# A nanobody against tick glutaredoxin-2

Target, mitochondrial glutaredoxin-2 from ticks (Ixodoidea): MSAATDFIEQTLEKNPVVIFSKSYCPFCHKAKRVFDELQVPYLAVELDGRADGGDIQEVLKQKTGARTVPRVFVNKQCLGGGSDVENMYREEKLQKLLQSNGLL

Starting nanobody (VHH): EVQLVESGGGLVQPGRSLTLSCAASGFTSSIDIMGWYRQAPGKQRELVAAIRGSATLYADSVKGRFTISRDNAKNSIYLQMNSLRPEDTALYYCAADLEEGLGPLYWGQGTQVTVSS

Folding the sequences together gives this model.
């Protein structure tokens, strides 16, 4: 198990909503706004501010099929990227998922 | 050499249209996101539009008037700007973010758009 794998697993264990992000990415900002509008707390992990950011991206690719950000998790379940979260929000599927997990 | 080259700027009257183009060359890694930013005198550079695959994102101030598109074969993006207003006057920059890597964004030199009577 790599250090990046351990970090991701521990982070997901401790935080119900996690967004792996780059601080300058507009699609990451859009995903964050969705959770802000719903008043649901999240942890943003800014990969561009970390020395191990590239290792984390590679593990995210292995775990989810994509290294692109945002990578959004709710209770360890990957919801996909910014477009996936936006679609779920528009269709009110995100709200239902958050409610069923006691997060909304 | 990595380059982003904008073109299509100019002086136009309010209500008219312009199309901006940006061609990317010299990139050895895949480009994930491309976009348009603008900077008016005395203001900070702001996002206008971004595109990733078929997904697009627009600043509220340009929704319904501007359209971003991408031609992957030409490694280029375009910005169709309709119903131009004086407040759209700015230096317009093309930007690219790579699929791999953690920044910063790559920037073009900019193309000036001036909307005035």
């Amino acid at each position: 198990m790599s250090a990046a794998t351990d970090f991701i697993e521990q982070t997901l264990e401790k935080n119900p909503v996690v967004i792996f992000s780059k601080s300058y990415c507009p699609f990451c900002h859009k995903a964050k706004r969705v959770f802000d509008e719903l008043q649901v707390p999240y942890l943003a992990v800014e990969l561009d501010g970390r020395a191990d950011g590239g290792d984390i991206q590679e593990v995210l690719k292995q775990k989810t099929g994509a290294r692109t950000v945002p990578r959004v998790f709710v209770n360890k379940q990957c919801l996909g990227g910014g477009s996936d979260v936006e679609n779920m929000y528009r269709e009110e599927k995100l709200q239902k998922l958050l409610q069923s997990n006691g997060l909304l | 050499e990595v380059q982003l080259v904008e073109s299509g700027g100019g002086l136009v009257q309010p209500g008219r249209s312009l199309t901006l183009s940006c061609a990317a060359s010299g990139f050895t890694s895949s480009i994930d996101i491309m976009g348009w930013y603008r900077q008016a005198p005395g203001k900070q550079r702001e996002l206008v539009a971004a595109i990733r695959g078929s997904a697009t994102l627009y600043a509220d101030s340009v929704k319904g008037r501007f359209t971003i598109s991408r031609d992957n074969a030409k490694n280029s993006i375009y910005l169709q700007m309709n119903s131009l207003r004086p407040e759209d006057t700015a230096l317009y920059y093309c930007a690219a973010d790579l699929e791999e890597g953690l920044g910063p964004l790559y920037w073009g030199q900019g193309t000036q758009v001036t909307v005035s009577s």

The target site combines helix residues, including Pro26, Phe27, Lys30, Gly53 and Gln57, with loop residues, including Lys22, Tyr24, Leu47, Asp48 and Arg67 to Pro70. In the starting design, binder Ile33, Ala50, Arg52 and Leu57 surround target Phe27, and the binder's own Leu47, in the framework, rests on target Pro26. In CDR3, binder Asp97 forms a salt bridge with target Lys22 and a hydrogen bond with target Tyr24.

Numbering is sequential along each chain and follows no antibody scheme. All structures and binding effects here are computed rather than measured, so they may be mistaken. Each variant is built on and compared with the running best, initially the starting design.

## CDR3 and its surroundings near target Tyr24

Variant 1, D32S with L105Q, ranks far lower than the starting design. Binder Asp32 only grazes target Thr68, whereas binder Leu105 lies against the ring of target Tyr24. A polar glutamine may cover that ring less well, but the variant has no reliable modelled pose, so its new contacts are unknown.

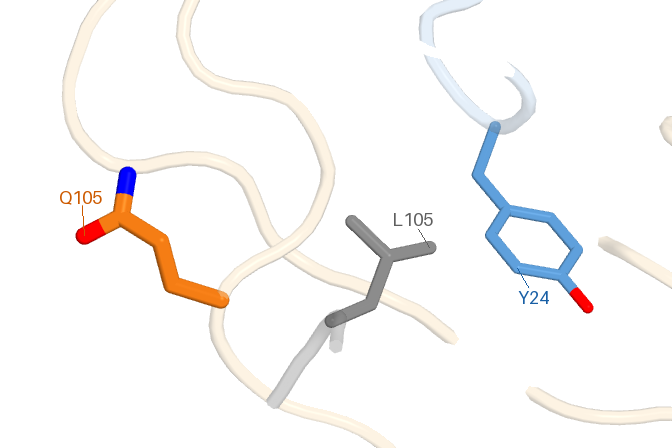
L105Q beside target Tyr24, with the old side chain in gray, the new one in orange and the target in blue. Here and below, any dashes link polar atoms that lie close in one sampled model; some don't hold up in repeat predictions, and the text doesn't count them.

Variant 2 combines L102D and L105I and is predicted to bind much more weakly. Binder Leu102 normally nestles among target Lys22, Leu47, Asp48 and Gly53. Aspartate would put a negative charge beside a hydrocarbon side chain and another acid, a plausible penalty. No dependable pose confirms this, and the branched Ile105 could also contribute.

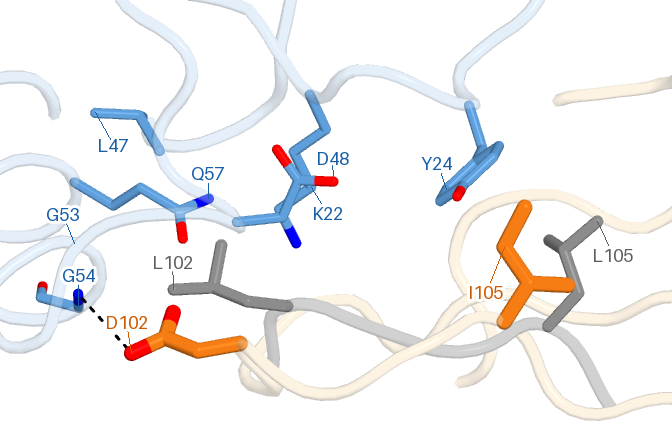
L102D and L105I with target residues including Lys22, Tyr24, Leu47 and Asp48.

With A55S and G103I, variant 3 underperforms in silico. Binder residue 55 skims target Phe27 and Ser83 as either alanine or serine. Binder Gly103 makes a backbone hydrogen bond to target Tyr24, but Ile103 holds no steady contact, and its neighbor Leu102 comes off target Lys22. The loop may need a shape that glycine adopts more easily.

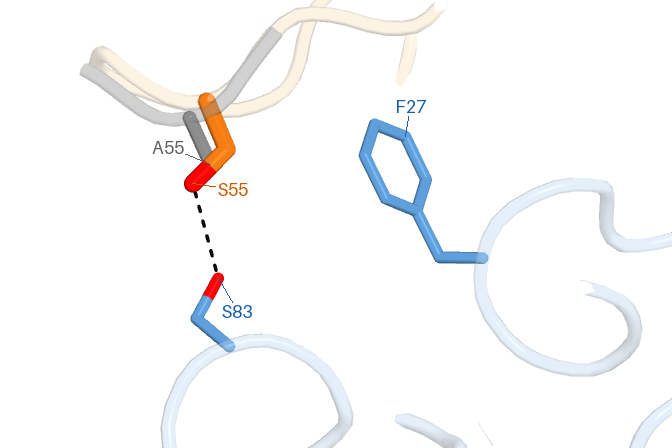
A55S near target Phe27 and Ser83.

In variant 4, D32L and L102Q together are expected to hurt severely. They replace the binder's peripheral aspartate near target Thr68 and its leucine against target Leu47, and no credible pose results. Glutamine is uncharged, so if position 102 is responsible, losing nonpolar surface may be enough without any charge repulsion.

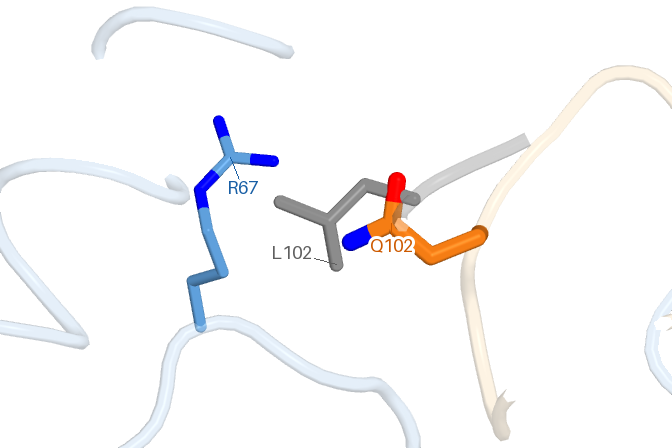
L102Q with target Arg67, the old binder overlaid on the new pose.

Variant 5 carries E99Q and L105I, a pair predicted to destabilize the complex greatly. Binder Glu99 starts with only glancing contacts to target Gln57, Arg67 and Thr68, and the new arrangement is too uncertain to read. Removing a negative charge near the arginine could matter, as could reshaping the side chain that covers target Tyr24.

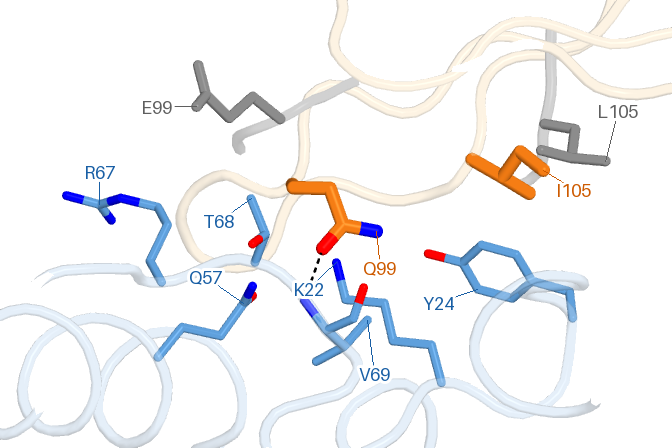
E99Q and L105I with target residues including Tyr24, Gln57, Arg67 and Thr68.

## CDR2 and its surroundings near target Phe27

Variant 6, L57A plus G103Y, ranks lower. Binder Ala57 still meets target Pro26 and Phe27 but loses the leucine's reach to Lys30, while binder Tyr103 keeps the backbone bond to target Tyr24. Binder Ala50 and Ala55 gain packing on target Pro26 and Phe27, respectively, and the backbone of binder Thr56 bonds to target Lys30. These gains apparently fall short of the losses, which again include binder Leu102 leaving target Lys22.

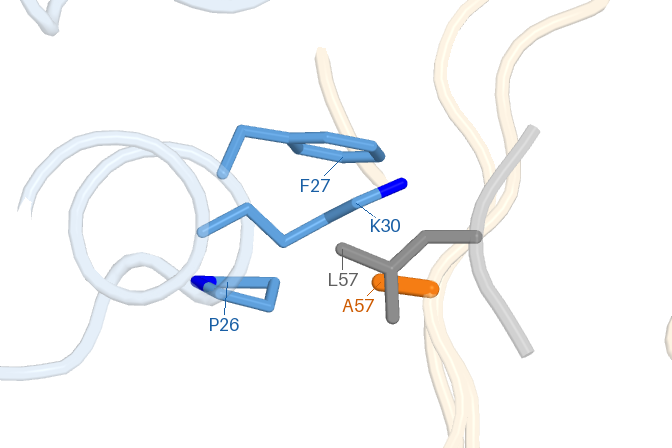
L57A facing target Pro26, Phe27 and Lys30.

For variant 7, R52Y with A55G, the prediction is much weaker binding. Binder Arg52 has a double role, lying against target Phe27 and donating a hydrogen bond to the backbone of target Val69. Tyrosine probably cannot reproduce that geometry, and glycine at the lightly engaged position 55 may loosen CDR2. There is no trustworthy pose to test either idea.

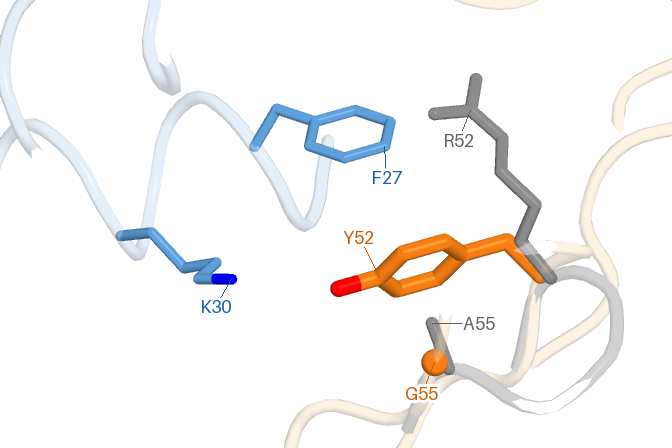
R52Y and A55G with target Phe27 and Lys30, the old binder superimposed on the new pose.

Variant 8 pairs R52I with L102S and underperforms badly in silico, without a well-defined pose. Isoleucine has no side-chain donor for target Val69, and serine offers little surface to the patch around target Leu47. Separate parts of the interface change at once, so their effects cannot be disentangled.

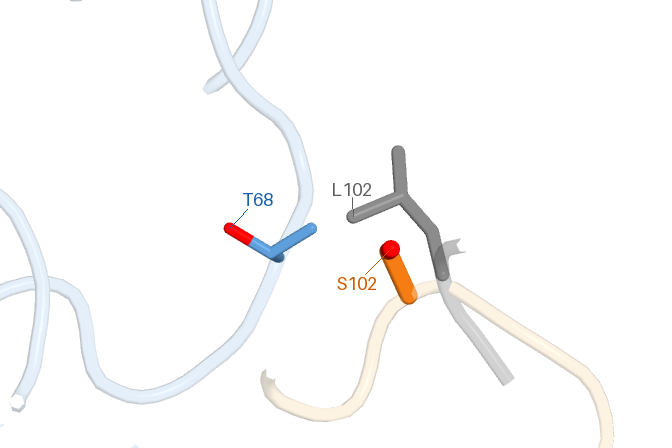
L102S with target Thr68, the old binder overlaid on the new pose.

D32Y and R52L, in variant 9, are predicted to be strongly destabilizing. The binder's placement becomes uncertain. Leucine could in principle cover target Phe27, but it cannot supply the arginine's bond to target Val69. Tyrosine also adds bulk where binder Asp32 only brushes target Thr68.

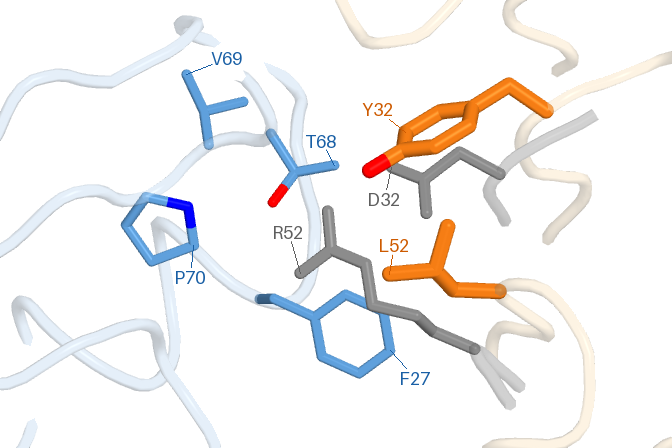
R52L and D32Y with target Phe27, Thr68, Val69 and Pro70.

Variant 10 introduces A50M and L98W and ranks far below the running best. Binder Ala50 already reaches target Phe27 with just a methyl group, and binder Leu98 hardly meets target Lys22. Both replacements are larger, so crowding is a reasonable guess, though no reliable structure shows it.

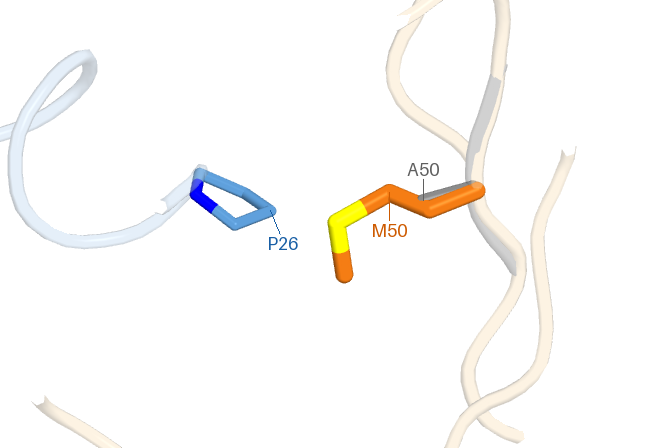
A50M with target Pro26, the old binder superimposed on the new pose.

## Across the site, from target Arg67 to Phe27 and Lys22

The mutations of variant 11, E100D and L105T, are expected to hurt greatly. Binder Glu100 lies along target Arg67 and forms a salt bridge with it. Aspartate keeps the charge with less reach, while threonine at 105 offers target Tyr24 less nonpolar surface than leucine does. With no settled pose, either could be responsible.

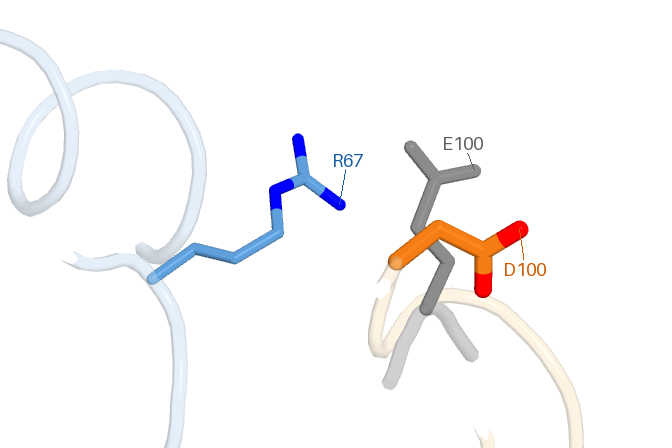
E100D beside target Arg67.

Variant 12, with R52L and L57V, is predicted to bind far more weakly and yields no convincing pose. The binder again gives up its donor to target Val69, and valine may be too short to span target Pro26, Phe27 and Lys30 as binder Leu57 does. Hydrophobic character alone seems insufficient on this face.

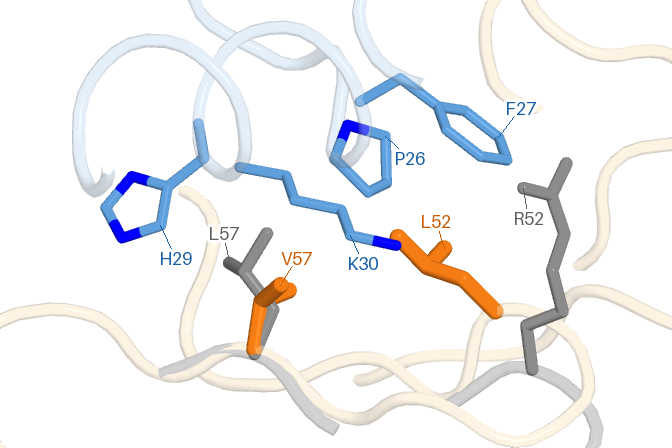
R52L and L57V with target Pro26, Phe27, His29 and Lys30, the old binder overlaid on the new pose.

I33V and G101L make variant 13, which underperforms the running best in silico. Binder Val33 retains the contact with target Phe27, and binder Leu101 retains the backbone bond to target Lys22. Nearby, binder Glu99 settles against target Arg67 while binder Leu102 loses target Asp48. Bulk at 101 may shift the loop, but the contacts do not clearly explain the result.

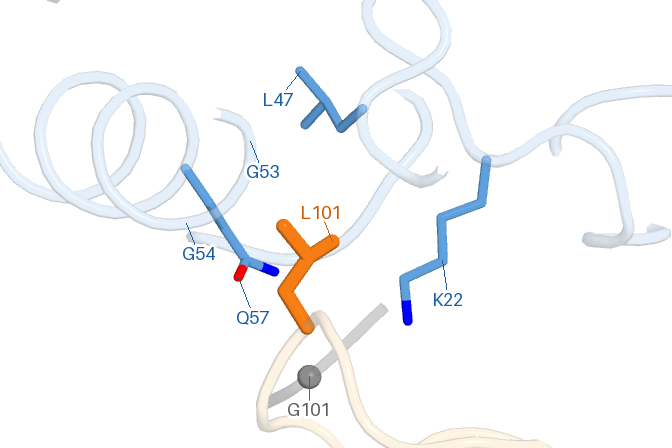
G101L among target Lys22, Leu47, Gly53, Gly54 and Gln57.

Variant 14, L98I with E100A, ranks higher. Binder Ile98, like the leucine, only grazes target Lys22. Binder Ala100 gives up the salt bridge and merely brushes target Gln57 and Arg67. Meanwhile, binder Glu99 gains packing on target Thr68, and binder Leu102 loses target Lys22. The salt bridge appears dispensable, though these contacts leave the improvement largely unexplained. Both mutations carry forward in the new running best.

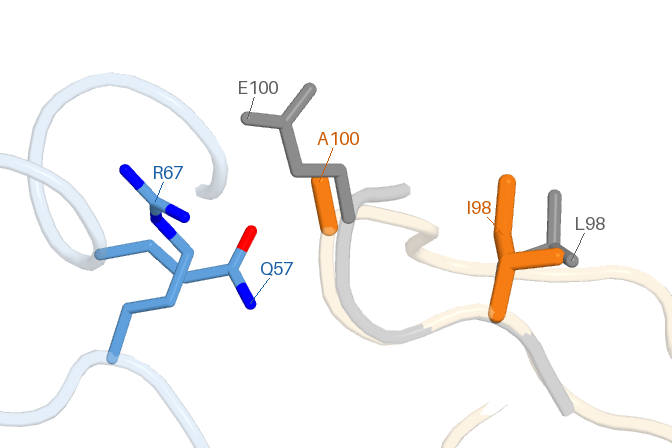
E100A and L98I with target Gln57 and Arg67.

Adding E99L and G101H, in variant 15, is predicted to destabilize the complex severely. In the running best, binder Glu99 rests on target Thr68 and the backbone of binder Gly101 bonds to target Lys22. The new contacts cannot be assigned reliably. Losing an acid between basic target residues, or fitting a ring into the loop, could account for the drop.

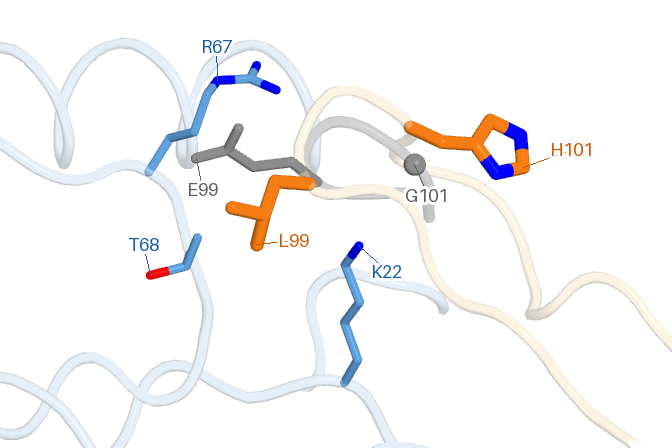
E99L and G101H with target Lys22, Arg67 and Thr68.

Variant 16 has R52Y and A100T and ranks much lower, with its pose unresolved. Binder Ala100 has little contact to lose, whereas binder Arg52 engages target Phe27 and Val69. Every variant replacing this arginine fares very poorly, which points to position 52, although it never changes alone.

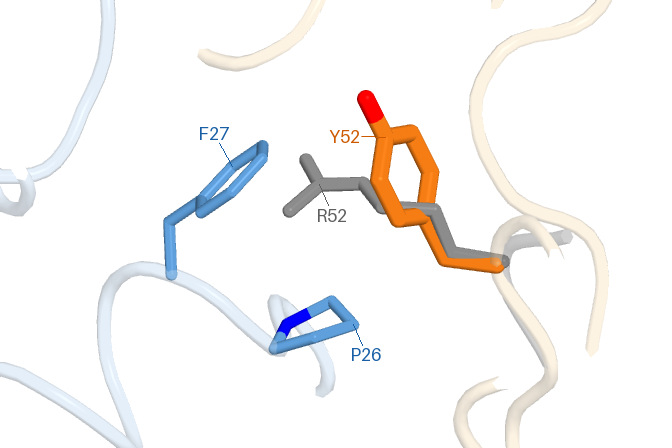
R52Y with target Pro26 and Phe27, the old binder superimposed on the new pose.

With A50I and G103I, variant 17 is predicted to bind much more weakly. Branched side chains replace small binder residues that meet target Phe27 and Tyr24, respectively, and no dependable pose emerges. Earlier variants enlarging either position also rank lower, consistent with limited room at 50 and a backbone preference at 103.

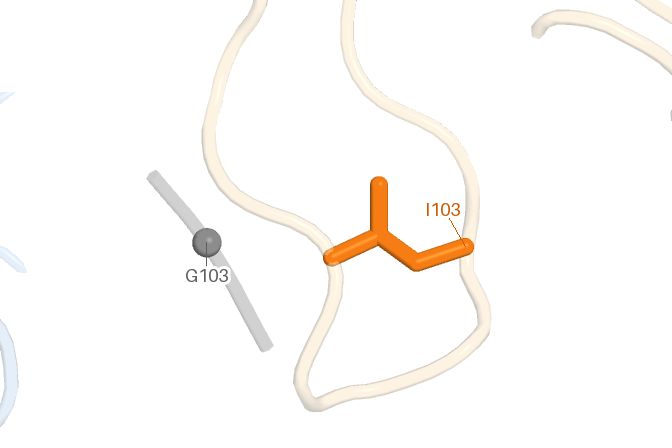
G103I with the old binder overlaid on the new pose and no target residue near enough to draw.

Variant 18, A100E with G101S, outperforms the running best in silico. The restored binder Glu100, like the alanine, only skims target Gln57 and Arg67, and the salt bridge does not return. Binder Ser101 keeps the backbone hydrogen bond to target Lys22 and adds one to Tyr24, while binder Glu99 gains backbone bonds to target Lys22 and Gln57. A small polar residue at 101 may support this network, but its effect is not isolated. Both mutations are kept.

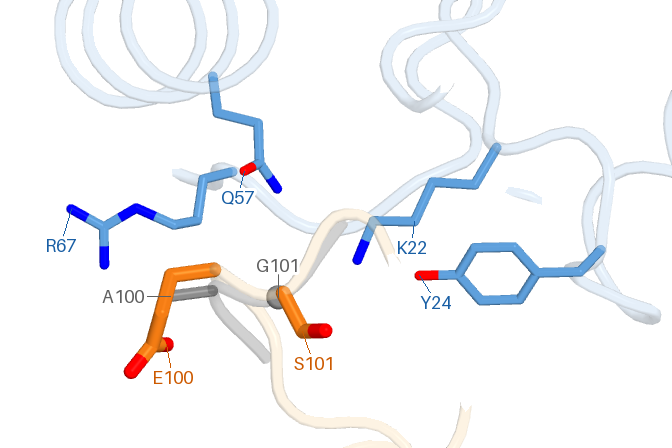
G101S and A100E with target Lys22, Tyr24, Gln57 and Arg67.

## The whole interface

Variant 18 is the overall best. It differs from the start only by L98I and G101S, ranks far higher, and has a confidently predicted interface.

Final design: EVQLVESGGGLVQPGRSLTLSCAASGFTSSIDIMGWYRQAPGKQRELVAAIRGSATLYADSVKGRFTISRDNAKNSIYLQMNSLRPEDTALYYCAADIEESLGPLYWGQGTQVTVSS

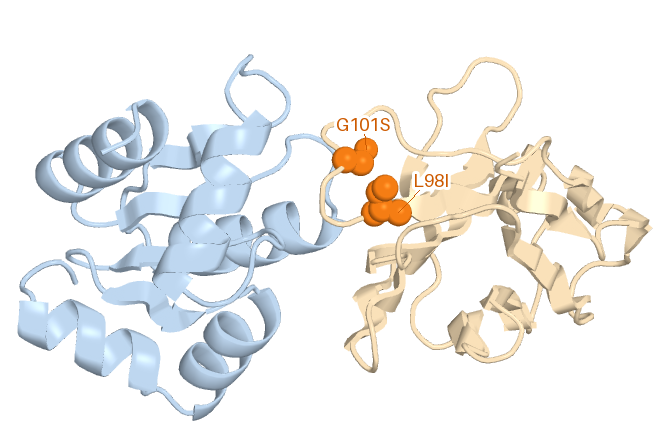
The final complex, with the target in pale blue, the binder in pale orange and the side chains changed by L98I and G101S as orange spheres.

Around target Pro26 and Phe27, the predictions favor a closely fitted nonpolar surface made of binder Ile33, Leu47, a small Ala50 and a Leu57 long enough to reach target Lys30. They also favor arginine at binder position 52, where it combines packing with a hydrogen bond to the backbone of target Val69.

Around target Lys22 and Tyr24, they favor a CDR3 rich in backbone hydrogen bonds, with Glu99, a small residue such as serine at 101, and glycine at 103. Binder Asp97 supplies a salt bridge but is never varied. Leucine is preferred at binder positions 102 and 105, covering target Leu47 and Tyr24, respectively, while a salt bridge from position 100 appears optional.

Because the mutations all come in pairs, these preferences are inferences. Taken together, the predictions argue against bulk at binder positions 50, 101 and 103, against polar replacements for the packing leucines or isoleucine at 105, and against giving up Arg52 or Glu99.